# Editing a nanobody against a DUF2007 protein

The target is a DUF2007 domain-containing protein from Bacillota, and the sequence used here may be just one domain of it.

Target sequence: MAEEWTILMEAANDIEADIICGFLEDKGIPARKADSSPYSGAMRIIGGSAVEVQVLVPHSFLKQAEKVIRDFNKPGKGS

Starting nanobody: QVQLQESGGGLVQSGGSLRLSCAASRNIEDLFFIGWYRQAPGNQRELVASILANGNISYVDSVKGRFTISRDIAENTVYLQMNSLNPEDTAVYYCKGSSVSGDSTYQYWGKGTQVTVSS

Here is the predicted structure of the unmutated complex.
């Protein structure tokens, strides 16, 4: 597929997903939400909350998006 | 693991103000997302206000102009200043944070603090 969308992270709900997507778009990264897929519909609740909304980015932007999200959480502060 | 502890709730008359605090057990800059949720009896928990680690702030329409979210990074504390309160604001208020580590997203919830607004 020429423009594959991949899961970047899971948001706790639709509103948090909108906030995250807006942040990514502000950084020049296309983003969209997806509800639970048929495959995730059989999945149990993940962690301490039900996560129903996936935040997706185009595969070509994945590294840029991860840098924005994960480097935001203390990149380079030691191992 | 991040532990979140809310305080500042209570009983207040309509038109009054309260300031909620959410103390984090460690550096709040590690939280990509920090927000305040509320849950009134019989309703689903709803997001009220949020602040991203980069400083971006969002509010739901029903509280814009009345509520202000802020943070004190040195104190590892997030605040919600609530002004012009009305009975519809009565709820348990929860502090909620999110972090991303490796391939996983983590969600952290406080225990909640009751806000009751009398008419």
């Amino acid at each position: 597929m020429a423009e594959e969308w991949t899961i970047l992270m899971e948001a706790a709900n639709d509103i948090e997903a909108d906030i995250i997507c807006g942040f990514l778009e502000d950084k020049g990264i296309p983003a969209r939400k997806a509800d639970s897929s048929p495959y995730s519909g059989a999945m149990r609740i993940i962690g301490g909350s039900a996560v129903e909304v996936q935040v997706l980015v185009p595969h070509s932007f994945l590294k840029q998006a991860e840098k924005v999200i994960r480097d935001f959480n203390k990149p380079g502060k030691g191992s | 693991q991040v532990q979140l502890q809310e305080s500042g709730g209570g009983l207040v008359q309509s038109g009054g103000s309260l300031r909620l605090s959410c103390a984090a057990s460690r550096n709040i800059e590690d939280l990509f997302f920090i927000g305040w949720y509320r849950q009134a009896p019989g309703n689903q928990r709803e997001l009220v206000a949020s602040i991203l680690a980069n400083g971006n702030i969002s509010y739901v329409d029903s509280v814009k102009g009345r509520f202000t979210i802020s943070r004190d990074i040195a104190e590892n504390t997030v605040y919600l200043q609530m002004n012009s309160l009305n009975p519809e604001d009565t709820a348990v208020y929860y502090c909620k944070g999110s972090s991303v580590s490796g391939d996983s997203t983590y969600q952290y919830w406080g225990k909640g603090t009751q806000v009751t607004v009398s008419s």

Numbering runs sequentially along each chain, without an antibody scheme. All structures and binding outcomes here are computed predictions, not measurements.

The site includes a hydrophobic patch of target Ile19, Ile20, Phe23, Ile69 and Phe72, covered by binder Phe32 and Leu52. Beside it, target Glu16 makes a salt bridge with binder Lys96 and a hydrogen bond with binder Tyr37.

## Step 1: Ala53→Thr

Binder Ala53, in CDR2, rests against target Phe72. Following Ala53→Thr, the nanobody is predicted to bind more weakly. The variant has no reliable pose, but a branched side chain may be too bulky beside that ring.

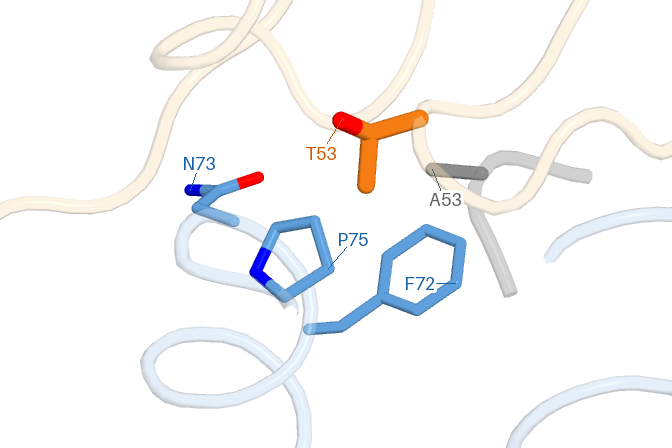
Ala53→Thr near target Phe72, Asn73 and Pro75, with the old side chain gray, the new one orange and target residues blue. Only one of the repeated predictions is pictured each time, with dashes for its possible hydrogen bonds; the text goes by what most predictions agree on, which may be fewer bonds.

## Step 2: Gly102→Val

Consider Gly102→Val, at a CDR3 residue whose backbone hydrogen-bonds to target Arg70. It is expected to worsen binding greatly, and the new contacts cannot be placed. Glycine may permit a loop shape that valine resists.

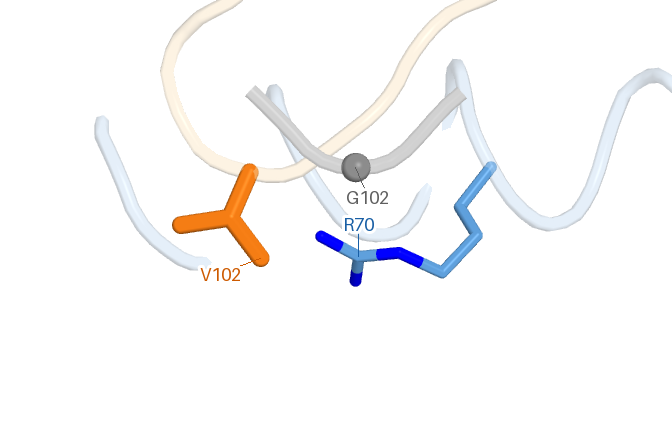
Gly102→Val beside target Arg70.

## Step 3: Phe33→Val

In CDR1, Phe33 lies against target Glu16. Against the running best, Phe33→Val is predicted to leave a far poorer binder, with no dependable pose. Valine is probably too short to replace the ring's surface beside the glutamate.

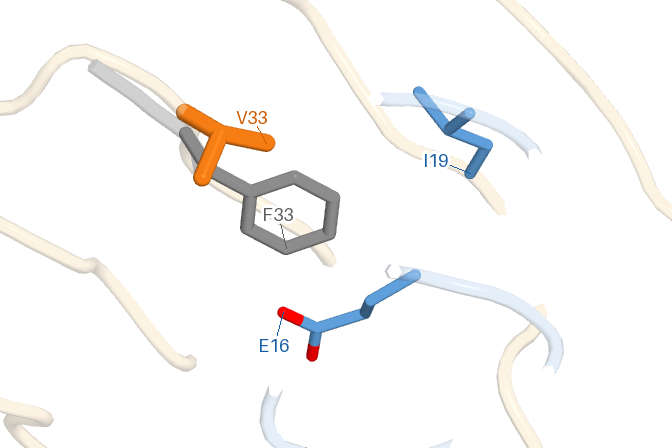
Phe33→Val, laid onto the earlier pose, with target Glu16 and Ile19.

## Step 4: Leu31→Gln, Phe32→Leu and Asp103→Leu

CDR1's Phe32 nestles among target Ile20, Phe23, Ile69 and Phe72, while its neighbor Leu31 and CDR3's Asp103 make no lasting contact. With all three replaced, modeled binding is far weaker than the running best's, and the pose is uncertain. Leucine may underfill the patch, though the other edits could also contribute.

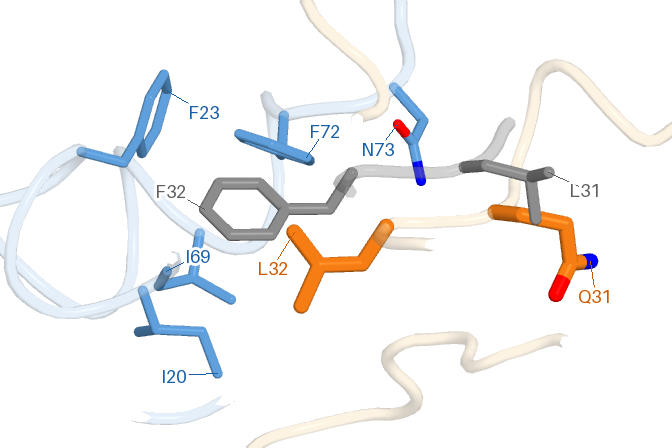
Phe32→Leu and Leu31→Gln with target Ile20, Phe23, Ile69 and Phe72.

## Step 5: Glu29→Ser, Ala53→Gly and Asp103→Gly

CDR1's Glu29 grazes target Phe72 and Asn73, binder Ala53 leans on that same ring, and binder Asp103 has no steady partner. Applied to the running best, these edits strongly disfavor predicted binding. No clear pose emerges. The glycines might loosen their loops, but no single edit can be blamed.

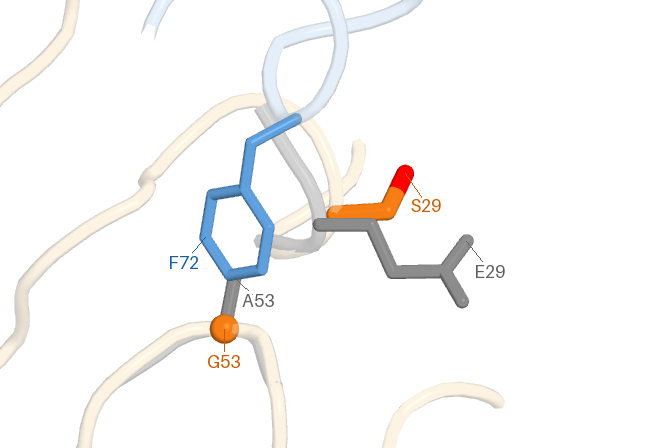
Glu29→Ser and Ala53→Gly, laid onto the earlier pose, with target Phe72.

## Step 6: Phe32→Trp, Ser58→Val and Gly102→Leu

Binder Phe32 occupies the hydrophobic patch, CDR2's Ser58 brushes target Ile19, and binder Gly102 bonds to target Arg70. Following these edits, the nanobody is predicted to bind more weakly, and its placement is unresolved. Crowding by tryptophan or loss of glycine's flexibility could be responsible. The starting design remains the running best.

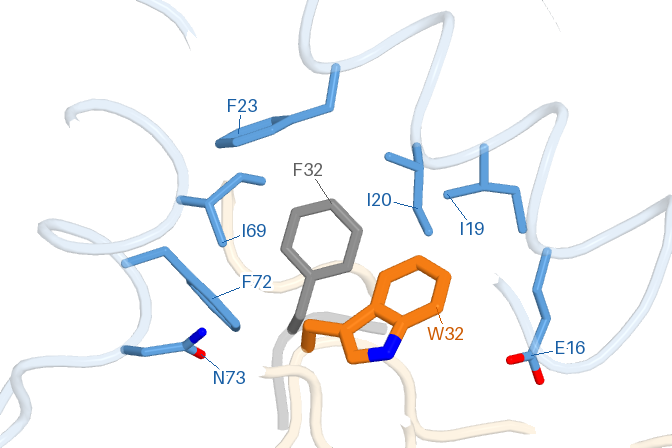
Phe32→Trp among target Ile19, Ile20, Phe23, Ile69 and Phe72.

## Step 7: Ser50→Asp

Consider Ser50→Asp, at a CDR2 residue in marginal contact with target Ile19. It is expected to worsen binding sharply. There is no trustworthy pose to inspect, but burying a charge beside isoleucine would plausibly be costly.

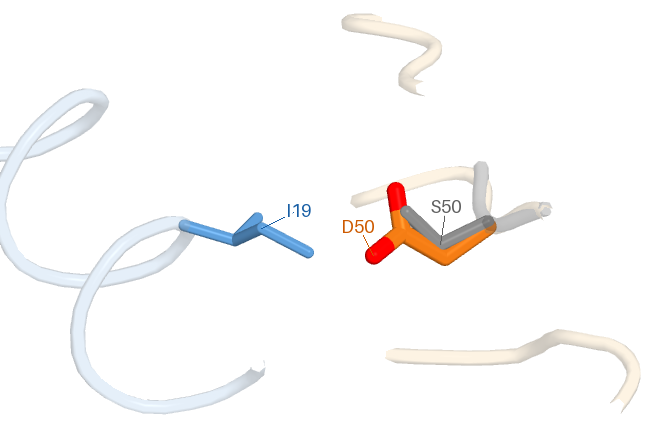
Ser50→Asp, laid onto the earlier pose, with target Ile19.

## Step 8: Asn54→Ala

CDR2's Asn54 touches target Phe23 and Phe72. Against the running best, Asn54→Ala is predicted to give a better binder, and it is carried forward. Alanine keeps only the contact with target Phe23. The gain may come from removing a polar amide that gives up water to sit against aromatic rings.

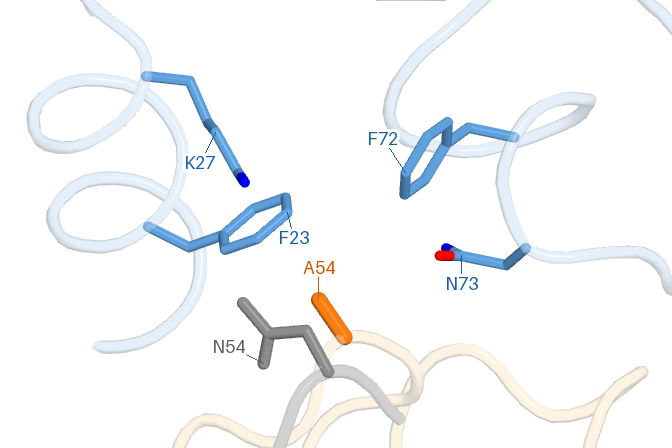
Asn54→Ala with target Phe23, Lys27, Phe72 and Asn73.

## Step 9: Thr105→Lys

In the running best, CDR3's Thr105 sits against target Glu10 and hydrogen-bonds to its backbone. With lysine there, computed binding is weaker, and the edit is dropped. Lysine finds no steady partner, although binder Ala54 now reaches target Phe72 and binder Ser98 hydrogen-bonds to target Glu16. Those gains apparently fail to repay the loss of threonine's close fit.

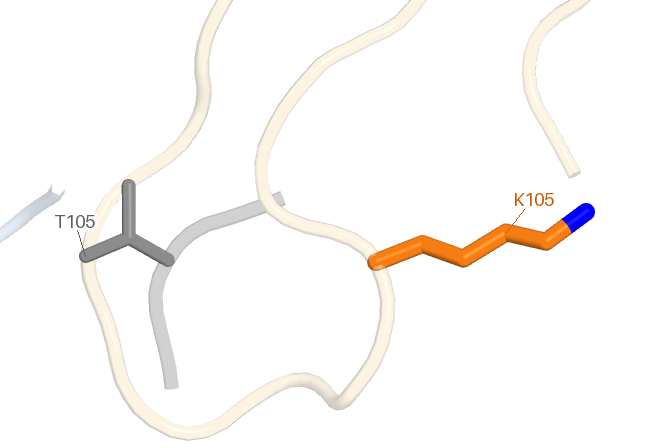
Thr105→Lys, with the old binder laid onto the new pose and no target residue near enough to draw.

## Step 10: Glu29→Ser

Binder Glu29 now only skims target Asn73. Applied to the running best, Glu29→Ser is predicted to be roughly neutral, and it is not kept. Serine hydrogen-bonds to that asparagine's backbone and binder Ala54 meets target Phe72, without evident benefit. This hints that the glycines caused the loss in step 5, though the background differs.

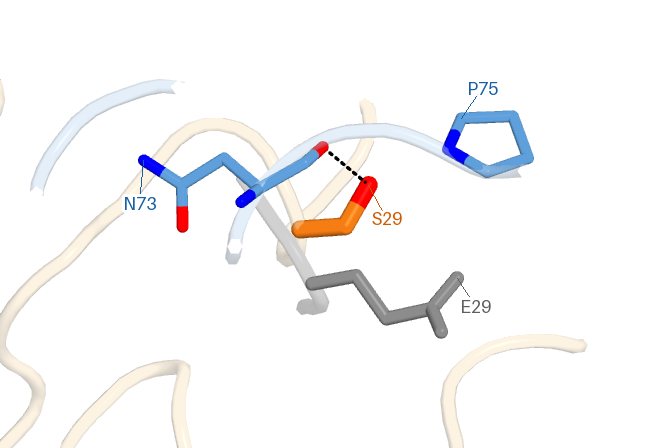
Glu29→Ser near target Asn73 and Pro75.

## Step 11: Asp30→Leu, Ser101→Tyr and Gln107→Met

CDR1's Asp30 just reaches target Lys74. In CDR3, Ser101 has no stable contact and Gln107 rests on target Ala12. Following these edits, the nanobody is predicted to bind more strongly, and all three are carried forward.

Binder Leu30 lies against target Lys74 and Pro75, the new tyrosine meets the same proline, and binder Met107 spans target Ala11 and Ala12. Added nonpolar contact at the rim is a likely explanation, but the credit cannot be divided.

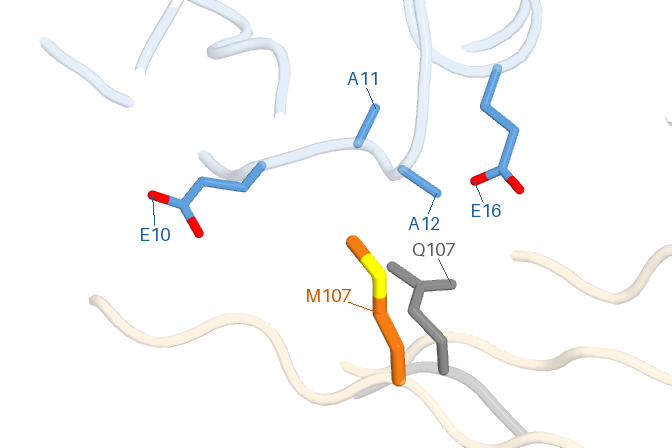
Gln107→Met with target Glu10, Ala11, Ala12 and Glu16.

## Step 12: Leu30→Phe, Ser99→Arg and Gly102→Thr

Binder Leu30 contacts target Lys74 and Pro75, while CDR3's Ser99 and Gly102 lightly touch target Asn73 and Arg70, respectively. Consider these replacements together: they are expected to worsen binding greatly, and are discarded.

The pose shifts. The phenylalanine only grazes target Asn73, the arginine brushes target Met9, and the threonine has no steady partner. Binder Asn56 leaves target Phe23, binder Val100 trades target Met9 for Leu8, and binder Thr105 loses its hydrogen bond. Binder Glu29 picks up target Asn73 and Pro75. Losing the glycine is a plausible cause, given steps 2 and 6, but is not isolated here.

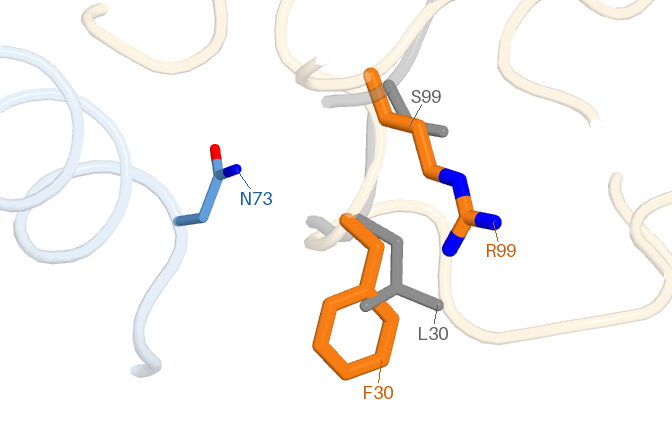
Leu30→Phe and Ser99→Arg with target Asn73, the old binder laid onto the new pose.

## Step 13: Val100→Tyr

CDR3's Val100 sits against target Met9 and Ile69. Against the running best, Val100→Tyr is predicted to leave binding about unchanged, so valine stays. Tyrosine retains both contacts and adds target Leu8 and Glu66, hydrogen-bonding to the latter. The contacts do not explain why this brings no gain.

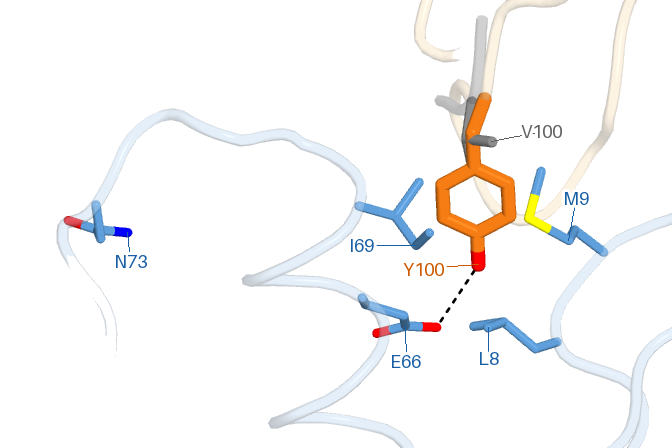
Val100→Tyr with target Leu8, Met9, Glu66 and Ile69.

## Step 14: Phe32→Tyr, Leu52→Ile and Ser99→Asp

Binder Phe32 now contacts target Met9, Ile20, Phe23 and Ile69, and its backbone bonds to target Asn73, which binder Ser99 skims. CDR2's Leu52 covers target Ile19 and Phe23. With these edits, modeled binding falls far below the running best's, and none is kept. The pose is unreliable, but a buried hydroxyl, altered branching or added negative charge could each be at fault.

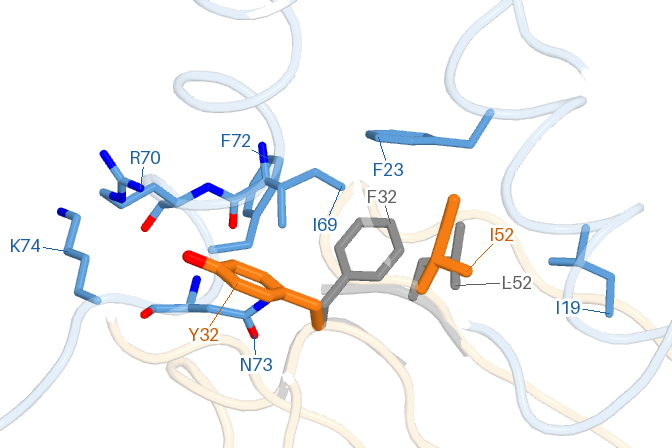
Phe32→Tyr and Leu52→Ile, laid onto the earlier pose, with target Ile19, Phe23, Ile69 and Phe72.

## Step 15: Ser58→His

Binder Ser58 now rests against target Ile19. Applied to the running best, Ser58→His is essentially neutral for predicted binding, so serine remains. Histidine makes the same contact, suggesting room for a larger side chain with little reward.

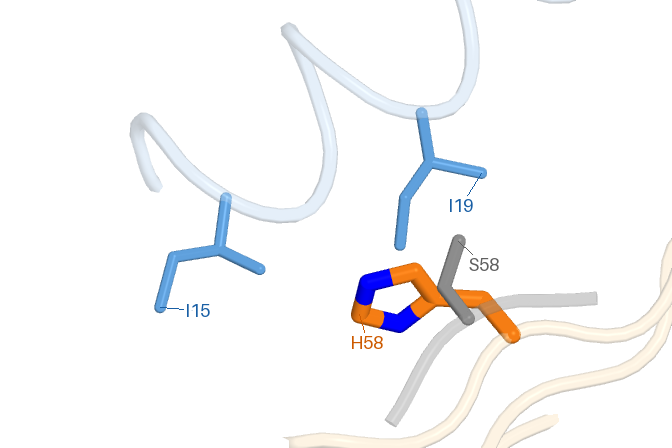
Ser58→His beside target Ile15 and Ile19.

## Step 16: Ser99→Arg

Binder Ser99 makes only glancing contact with target Asn73. Following Ser99→Arg, the nanobody is predicted to bind more strongly, and the edit is kept. Arginine touches that asparagine just as lightly, so contacts do not explain the gain. Longer-range attraction to this acidic target is possible, and would fit aspartate's presence in the losing step 14. The loss in step 12 probably involved arginine's companion edits.

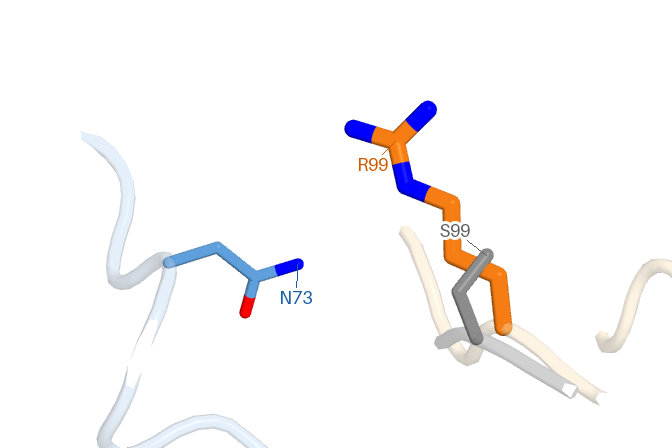
Ser99→Arg near target Asn73.

## The resulting design and what the target wants

The overall best carries Asp30→Leu, Asn54→Ala, Ser99→Arg, Ser101→Tyr and Gln107→Met. It is predicted to bind far better than the start, with moderate confidence in the modeled interface. In this complex binder Leu30 contacts target Asn73, and the contacts with target Pro75 are no longer evident.

Final sequence: QVQLQESGGGLVQSGGSLRLSCAASRNIELLFFIGWYRQAPGNQRELVASILAAGNISYVDSVKGRFTISRDIAENTVYLQMNSLNPEDTAVYYCKGSRVYGDSTYMYWGKGTQVTVSS

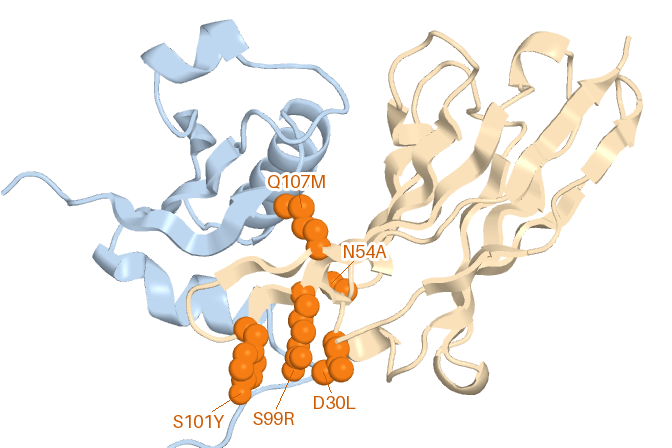
The whole final complex, with the target pale blue, the binder pale orange and side chains that differ from the start as orange spheres.

The predictions favor nonpolar cover for the target's hydrophobic patch: binder Phe32 and Leu52, flanked by small alanines at 53 and 54. Around target Glu16, the best design retains the ring of binder Phe33, the hydrogen bond from framework Tyr37 and the salt bridge from binder Lys96, though the last two were never varied.

In CDR3, the predictions favor arginine at 99, glycine at 102 with its backbone bond to target Arg70, and threonine at 105 against target Glu10. Binder Leu30, Tyr101 and Met107 are supported only as a group.

They argue against shrinking binder Phe33 to valine, placing aspartate at 50, threonine at 53 or lysine at 105, and replacing Gly102. Every variant that replaces binder Phe32 also fares worse, though always alongside other edits. Extra contacts alone, as with serine at 29 or tyrosine at 100, need not improve predicted binding.